Q: The target is the ribosome maturation factor RimM from an unclassified Bacteroidota, with this sequence: MGNFDNYFFLGKVIKPHGYHGRLSVFLDTDDPDAYLATPIIYIDFDGALVPYFVKNINLMNNKAVVTFKDVDTPEQSEKLLKRDMYLPLDELPVLTGNQFYFHEIIGMKIVDKQFGFIGEITEVLHYSKQAIIQTFHKEKEVLIPISNEIILEVDRENNTIQVELPDGLLAVYLDE

The starting design is a 71-residue minibinder: GLTRDGDTVTLRAPVDVDGRDVPVTFTASLRDNESQLRRQAEMLLYFYNVGQLLRLAELRKEFLRFVRENQ

Co-folded model of the target and the binder:
């Protein structure tokens, strides 16, 4: 996975599809329909993102097929094979309610129902199927699991996440 | 109990899970901050998932005291 500020990994070009330069691609998303109207996909050429104008994206049961402007033959498509695709972060669908992207919540204030203000989110740590919020309360690191039982409300207007921390969690980090 | 081998500190303690004593090992490096964060996060998730965060708080307090006394 490349390191491109302000872009997210969309997927990978897999193989040619047909004889007219279309490409079978992998889309790394739970909601591929959100990207069907994207006008430009950025492709990684050895650390440099190159824009390609999208003519069409068709979803099939087990794959997506992309047609790029000026890529009309399998030979013209060959340089794109096996390359990673990216989109700008502002192309992500806007989530509402208590659904959020992990990058979206960095910098938000965490407020516990009983304790009150804990700190600002500095990072989200990913461990397989579980994620953890990193924050600091008066310079002490506090790690908070992300779960439906803990996250009560995402208040985007006030840049605040309301939580109800399980008993003992703050004691792990703040009791000395 | 608590042991030290070079820059590595190990805490071994029983944790009660559904009436059974499950041995848990907590390991930290006195030198390496990044691998410690992953291990701390894994430990947090384990104790959160088994409902034993108060026990984790006790163990971490003992661990940190040990580290301070051995620096």

How does it sit on the target?

A: Every structure and every verdict on binding here is computed, not measured. The binder uses two helices. From the first, Leu37, Leu44 and Leu45 cover a hydrophobic patch around the target's Leu125, Ile132 and Leu143, while the binder's Tyr48 lies against target Pro145. The second rests along the target's C-terminal stretch, from Pro166 to Glu176.

Q: What does the mutation N33R do?

A: Binder Asn33, in the first helix, has no stable contact with the target. The mutant is more likely to bind, by the model, and becomes the best design so far. Arg33 makes no lasting contact either, but neighboring Glu34 now lies against target Tyr127 and hydrogen-bonds to it, so the benefit may be indirect.

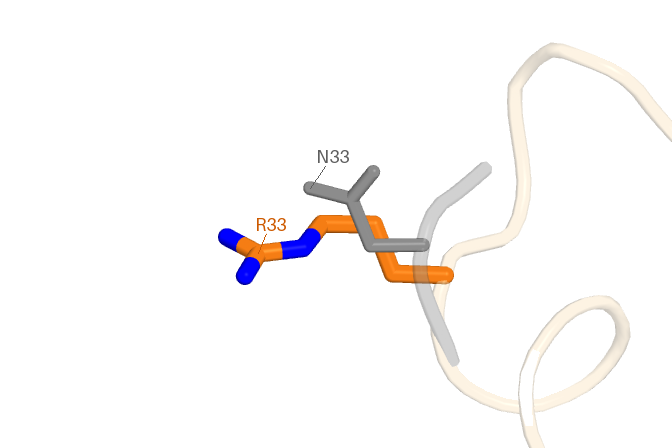
N33R is shown with the old side chain gray and the new one orange; target residues, blue in close-ups, are too distant to appear here. In every panel, a dashed line is a polar contact in that particular model; the text follows the consensus of the predictions, so the two can differ.

Q: What about R38F together with L53N?

A: Binder Arg38 leans on target Tyr127, and binder Leu53 sits against the target's Pro166, Gly168 and Leu169. The model finds this mutant far less likely to bind and cannot place it reliably. A polar amide may suit Leu53's largely nonpolar site poorly, but the two mutations cannot be separated.

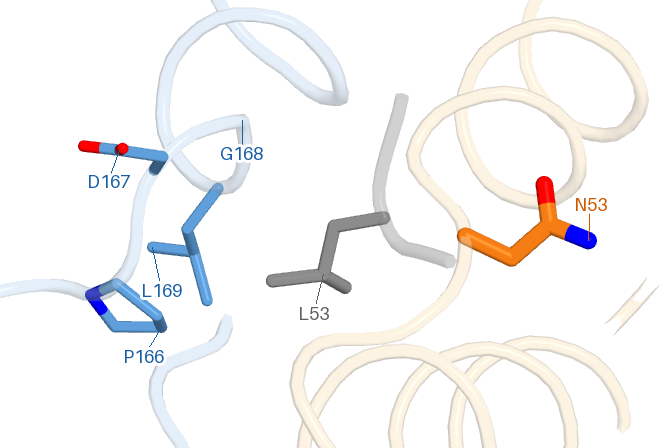
L53N is laid onto the earlier design's pose, beside target Pro166, Asp167, Gly168 and Leu169.

Q: And R60L?

A: Binder Arg60, in the second helix, touches target Val172 and Tyr173 and hydrogen-bonds to the backbone of Val172. Predicted binding becomes far less likely, and no dependable pose emerges. Leucine is shorter and its side chain cannot donate that bond, which may explain the loss.

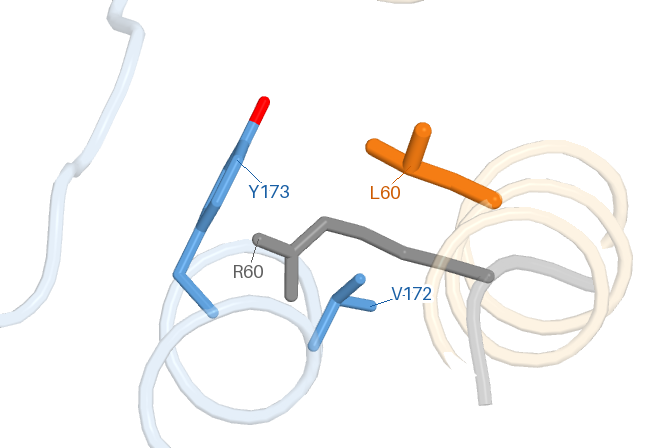
R60L is shown with target Val172 and Tyr173.

Q: How does A57Q fare?

A: Binder Ala57, a turn earlier, touches target Ala171 and Val172. By the model, this mutant is more likely to bind, so it is carried forward. Gln57 keeps both contacts and adds a hydrogen bond to the backbone of target Ala171. That plausibly outweighs the packing lost by the binder's Leu54, Arg60 and Lys61.

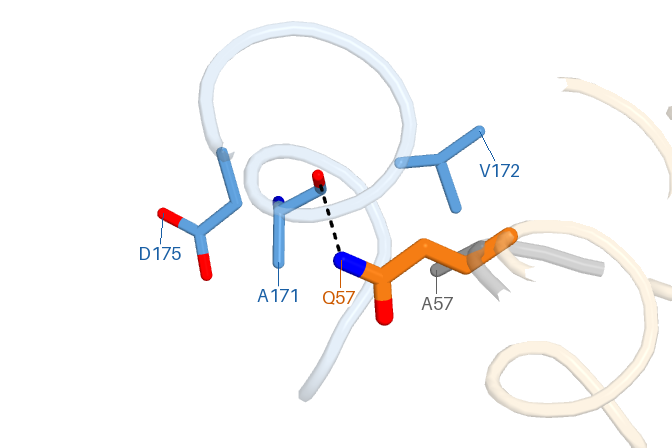
A57Q is shown with target Ala171, Val172 and Asp175.

Q: What happens with R38Q?

A: Binder Arg38 reaches from the first helix to target Tyr127. The mutant comes out less likely to bind in the model. Gln38 still touches that tyrosine, but binder Glu34 loses its hydrogen bond to it, a possible contributor.

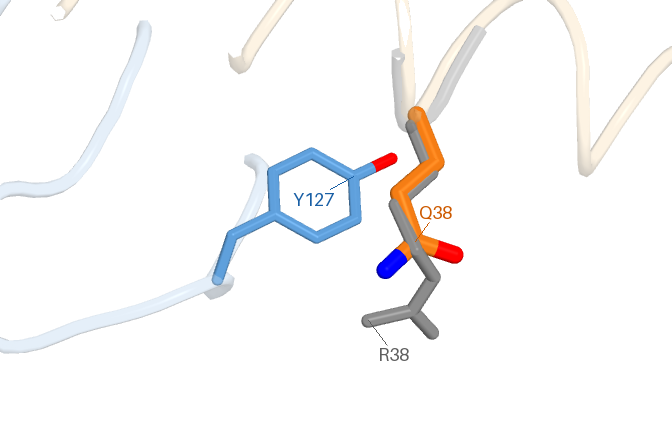
R38Q is shown beside target Tyr127.

Q: And N49P?

A: Binder Asn49, late in the first helix, hydrogen-bonds to target Gln130. Binding is far less likely by the model, which settles on no trustworthy arrangement. Proline removes the side-chain amide and tends to disrupt helices, and either effect could be responsible.

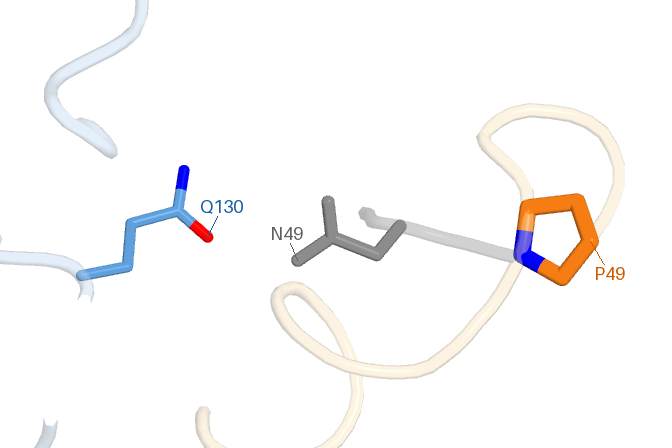
N49P is laid onto the earlier design's pose, near target Gln130.

Q: What about combining R39M and Q57K?

A: Binder Arg39, in the first helix, has no consistent target partner, while Gln57 touches target Ala171 and Val172 and bonds to the former's backbone. The model rates the pair more likely to bind, making this the best design so far. Met39 also lacks a steady contact. Lys57 keeps the packing and trades the hydrogen bond for a salt bridge with target Asp175. Positive charge probably suits this acidic tail, though neither mutation is tested alone.

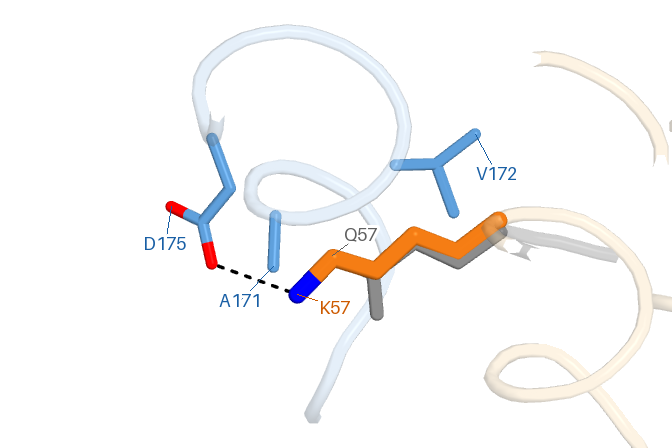
Q57K is shown with target Ala171, Val172 and Asp175.

Q: How about P14I with R38Q?

A: Binder Pro14, in the second strand, makes no regular target contact, and Arg38 still rests on target Tyr127. The predicted chance of binding is about unchanged, and neither mutation is kept. Ile14 gains no contact, and Gln38 stays against the tyrosine.

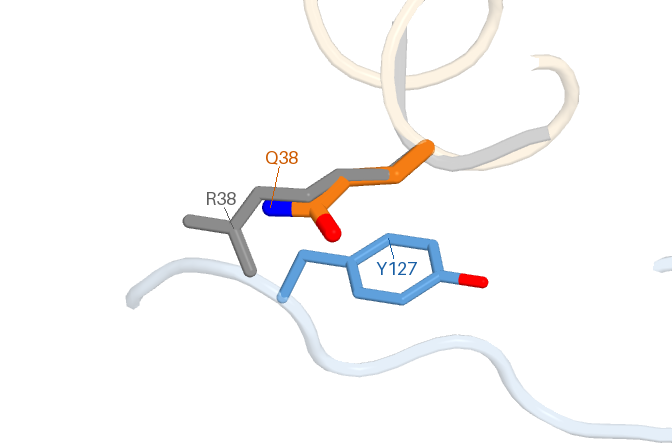
R38Q from this pair is shown with target Tyr127.

Q: And R38Q with A41V?

A: The binder's Arg38 and Ala41, a helical turn apart, both touch target Tyr127. This mutant is less likely to bind, by the model. Gln38 only grazes target His126 and Tyr127, while Val41 meets target Leu125 and Ile132. The binder's Glu42 and Leu45 now reach target Tyr127, but Leu45 leaves target Pro145, and binder Asn49 loses its bond to target Gln130. The helix seems to settle differently, though this pair cannot show which mutation is the cause.

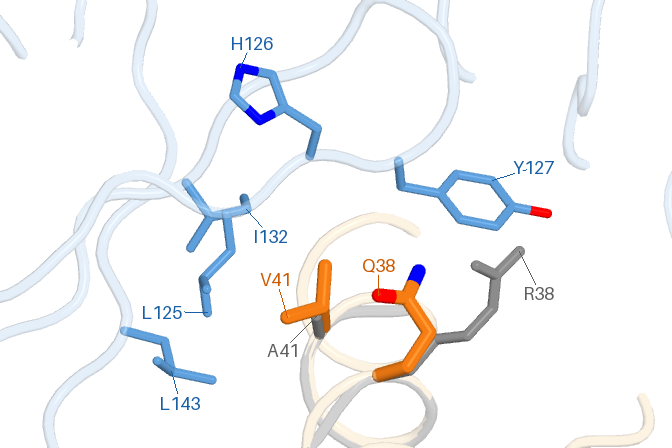
A41V and R38Q are shown with the old binder laid onto the new pose, near target Leu125, His126, Tyr127, Ile132 and Leu143.

Q: What does R38Q do alone, now that Met39 and Lys57 are present?

A: Binder Arg38 again starts against target Tyr127. The model judges the mutant less likely to bind. Gln38 keeps that contact and nothing else is lost, so the contacts do not explain the drop, and the Glu34 bond lost earlier cannot be the whole story.

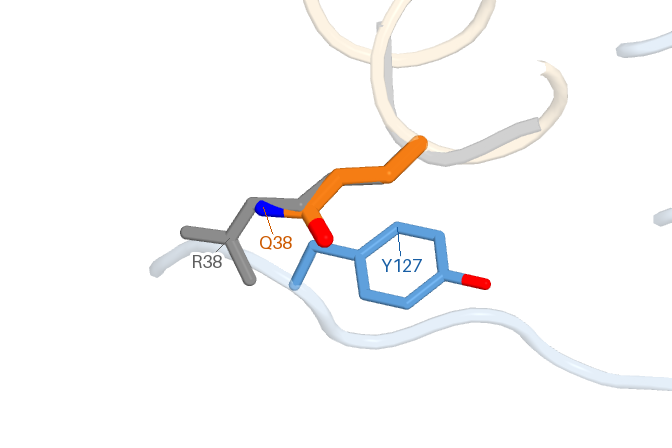
R38Q alone is shown beside target Tyr127.

Q: And A41V alone?

A: Binder Ala41 lies against target Tyr127. Valine makes binding less likely in the model. It touches target Tyr127 and Ile132, and the same changes recur at the binder's Glu42, Leu45 and Asn49, including the lost hydrogen bond. Valine is thus enough to cause that rearrangement, perhaps because its branched side chain needs more room.

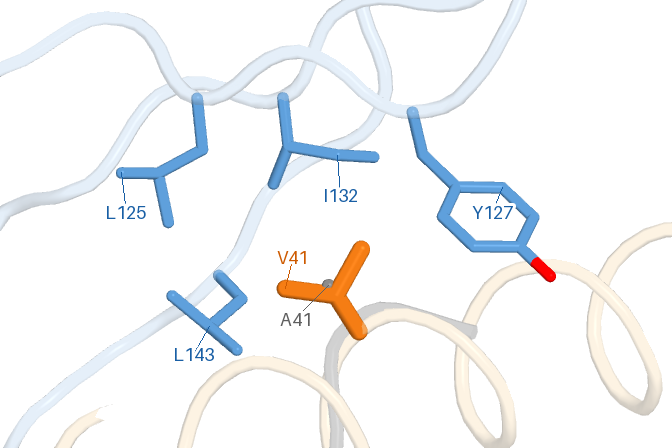
A41V is shown with target Leu125, Tyr127, Ile132 and Leu143.

Q: What comes of L56V?

A: Binder Leu56, in the second helix, contacts target Val172. The predicted likelihood of binding falls. Val56 retains the contact, but binder Leu44 parts from target Ile132, and binder Leu53 from target Gly168. The shorter side chain may alter how both helices sit.

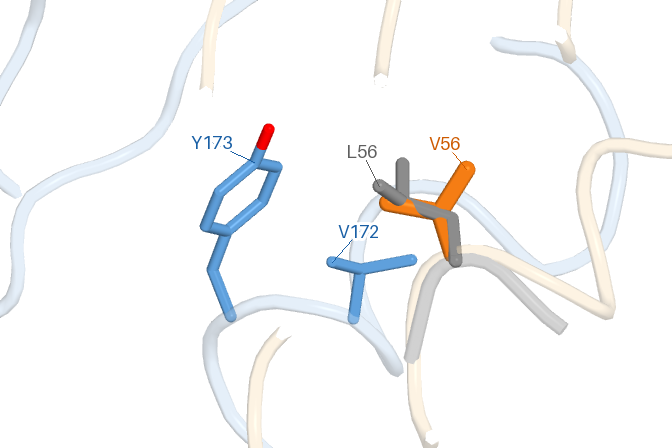
L56V is shown with target Val172 and Tyr173.

Q: What about Y48H?

A: Binder Tyr48 nestles among the target's Pro145, Ile150 and Pro166 and hydrogen-bonds to its Ser147. By the model, the mutant is far less likely to bind. His48 keeps only the two prolines, while binder Leu45 loses target Pro145 and binder Asn49 its bond to target Gln130. The smaller ring probably cannot span a site that tyrosine fills with its ring and hydroxyl.

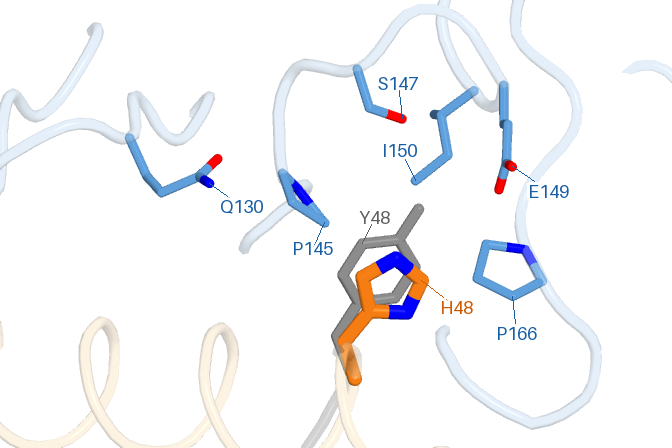
Y48H is shown with target Gln130, Pro145, Ser147, Glu149, Ile150 and Pro166.

Q: And L45S?

A: Binder Leu45 touches the target's Gln130, Ile132 and Pro145. The mutant is about as likely to bind as before, by the model, and is not adopted. Ser45 gives up that packing but hydrogen-bonds to target Gln130, and binder Leu44 gains contact with target Ile144. These changes may roughly cancel.

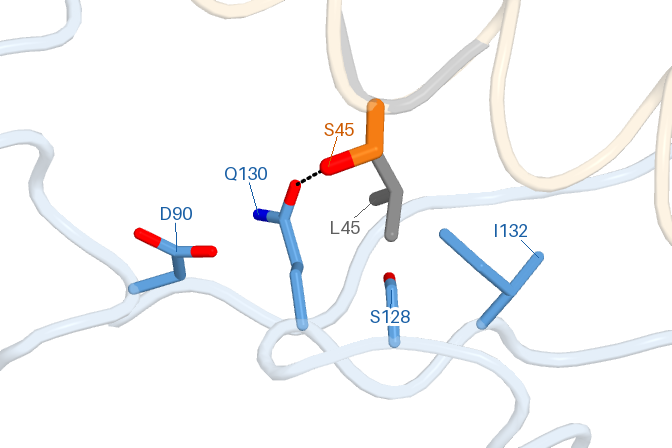
L45S is shown with the old binder laid onto the new pose, near target Asp90, Ser128, Gln130 and Ile132.

Q: How does L37I fare?

A: Binder Leu37 rests on Leu125 and Leu143 in the target's strands. The model makes this mutant less likely to bind. Ile37 merely brushes target Leu125 and Tyr127 and no longer reaches Leu143. Both side chains are hydrophobic and equal in size, so the position of the branch probably matters.

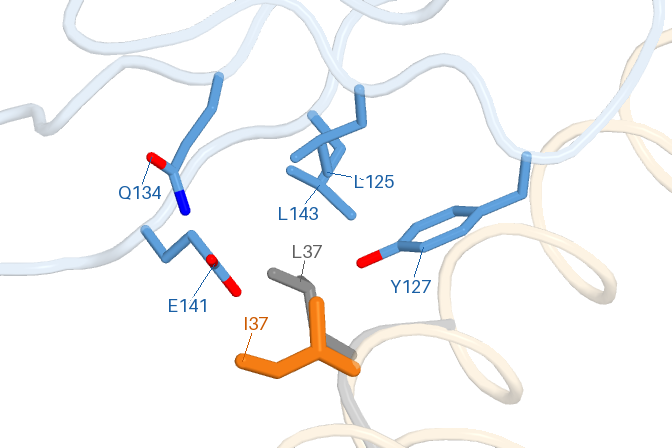
L37I is shown with target Leu125, Tyr127, Gln134, Glu141 and Leu143.

Q: Which design is best overall?

A: The one carrying N33R, R39M and A57K, the last by way of glutamine. It has a confidently predicted interface and, by the model, is far more likely to bind than the starting design.

Its sequence is: GLTRDGDTVTLRAPVDVDGRDVPVTFTASLRDRESQLRMQAEMLLYFYNVGQLLRLKELRKEFLRFVRENQ

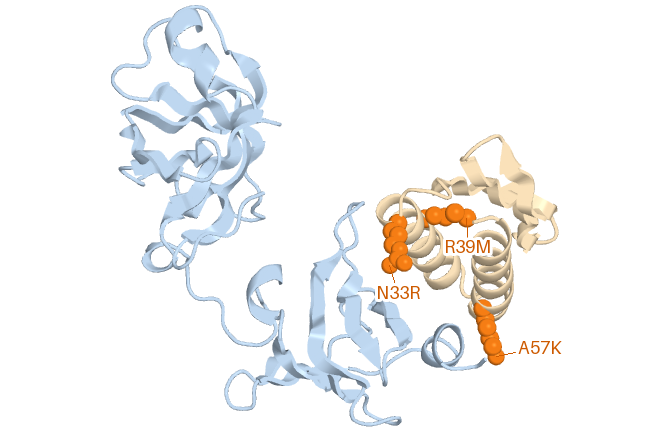
The final complex shows the target in pale blue and the binder in pale orange, with side chains that differ from the start as orange spheres.

Q: So what does this target want from a binder?

A: On the binder's first helix, the predictions favor Tyr48, which combines hydrophobic packing with a bond to target Ser147, and Leu37 against the target's strand leucines. They also favor small Ala41 and long Arg38 beside target Tyr127, and Asn49 bonding to target Gln130. Binder Leu44 covers the hydrophobic patch but is untested, while position 45 accepts either leucine or serine.

On the second helix, they favor Leu56 against target Val172, Arg60 bonding to that valine's backbone, and a long polar side chain at 57, either glutamine or, alongside Met39, lysine paired with target Asp175. Binder position 53 is probably best left hydrophobic, though that evidence comes from a double mutant.

The predictions argue most strongly against histidine at binder position 48, proline at 49, leucine at 60 and the R38F and L53N pair. They also disfavor the seemingly mild swaps to beta-branched side chains at 37, 41 and 56, suggesting that this surface needs a matching shape as well as hydrophobicity.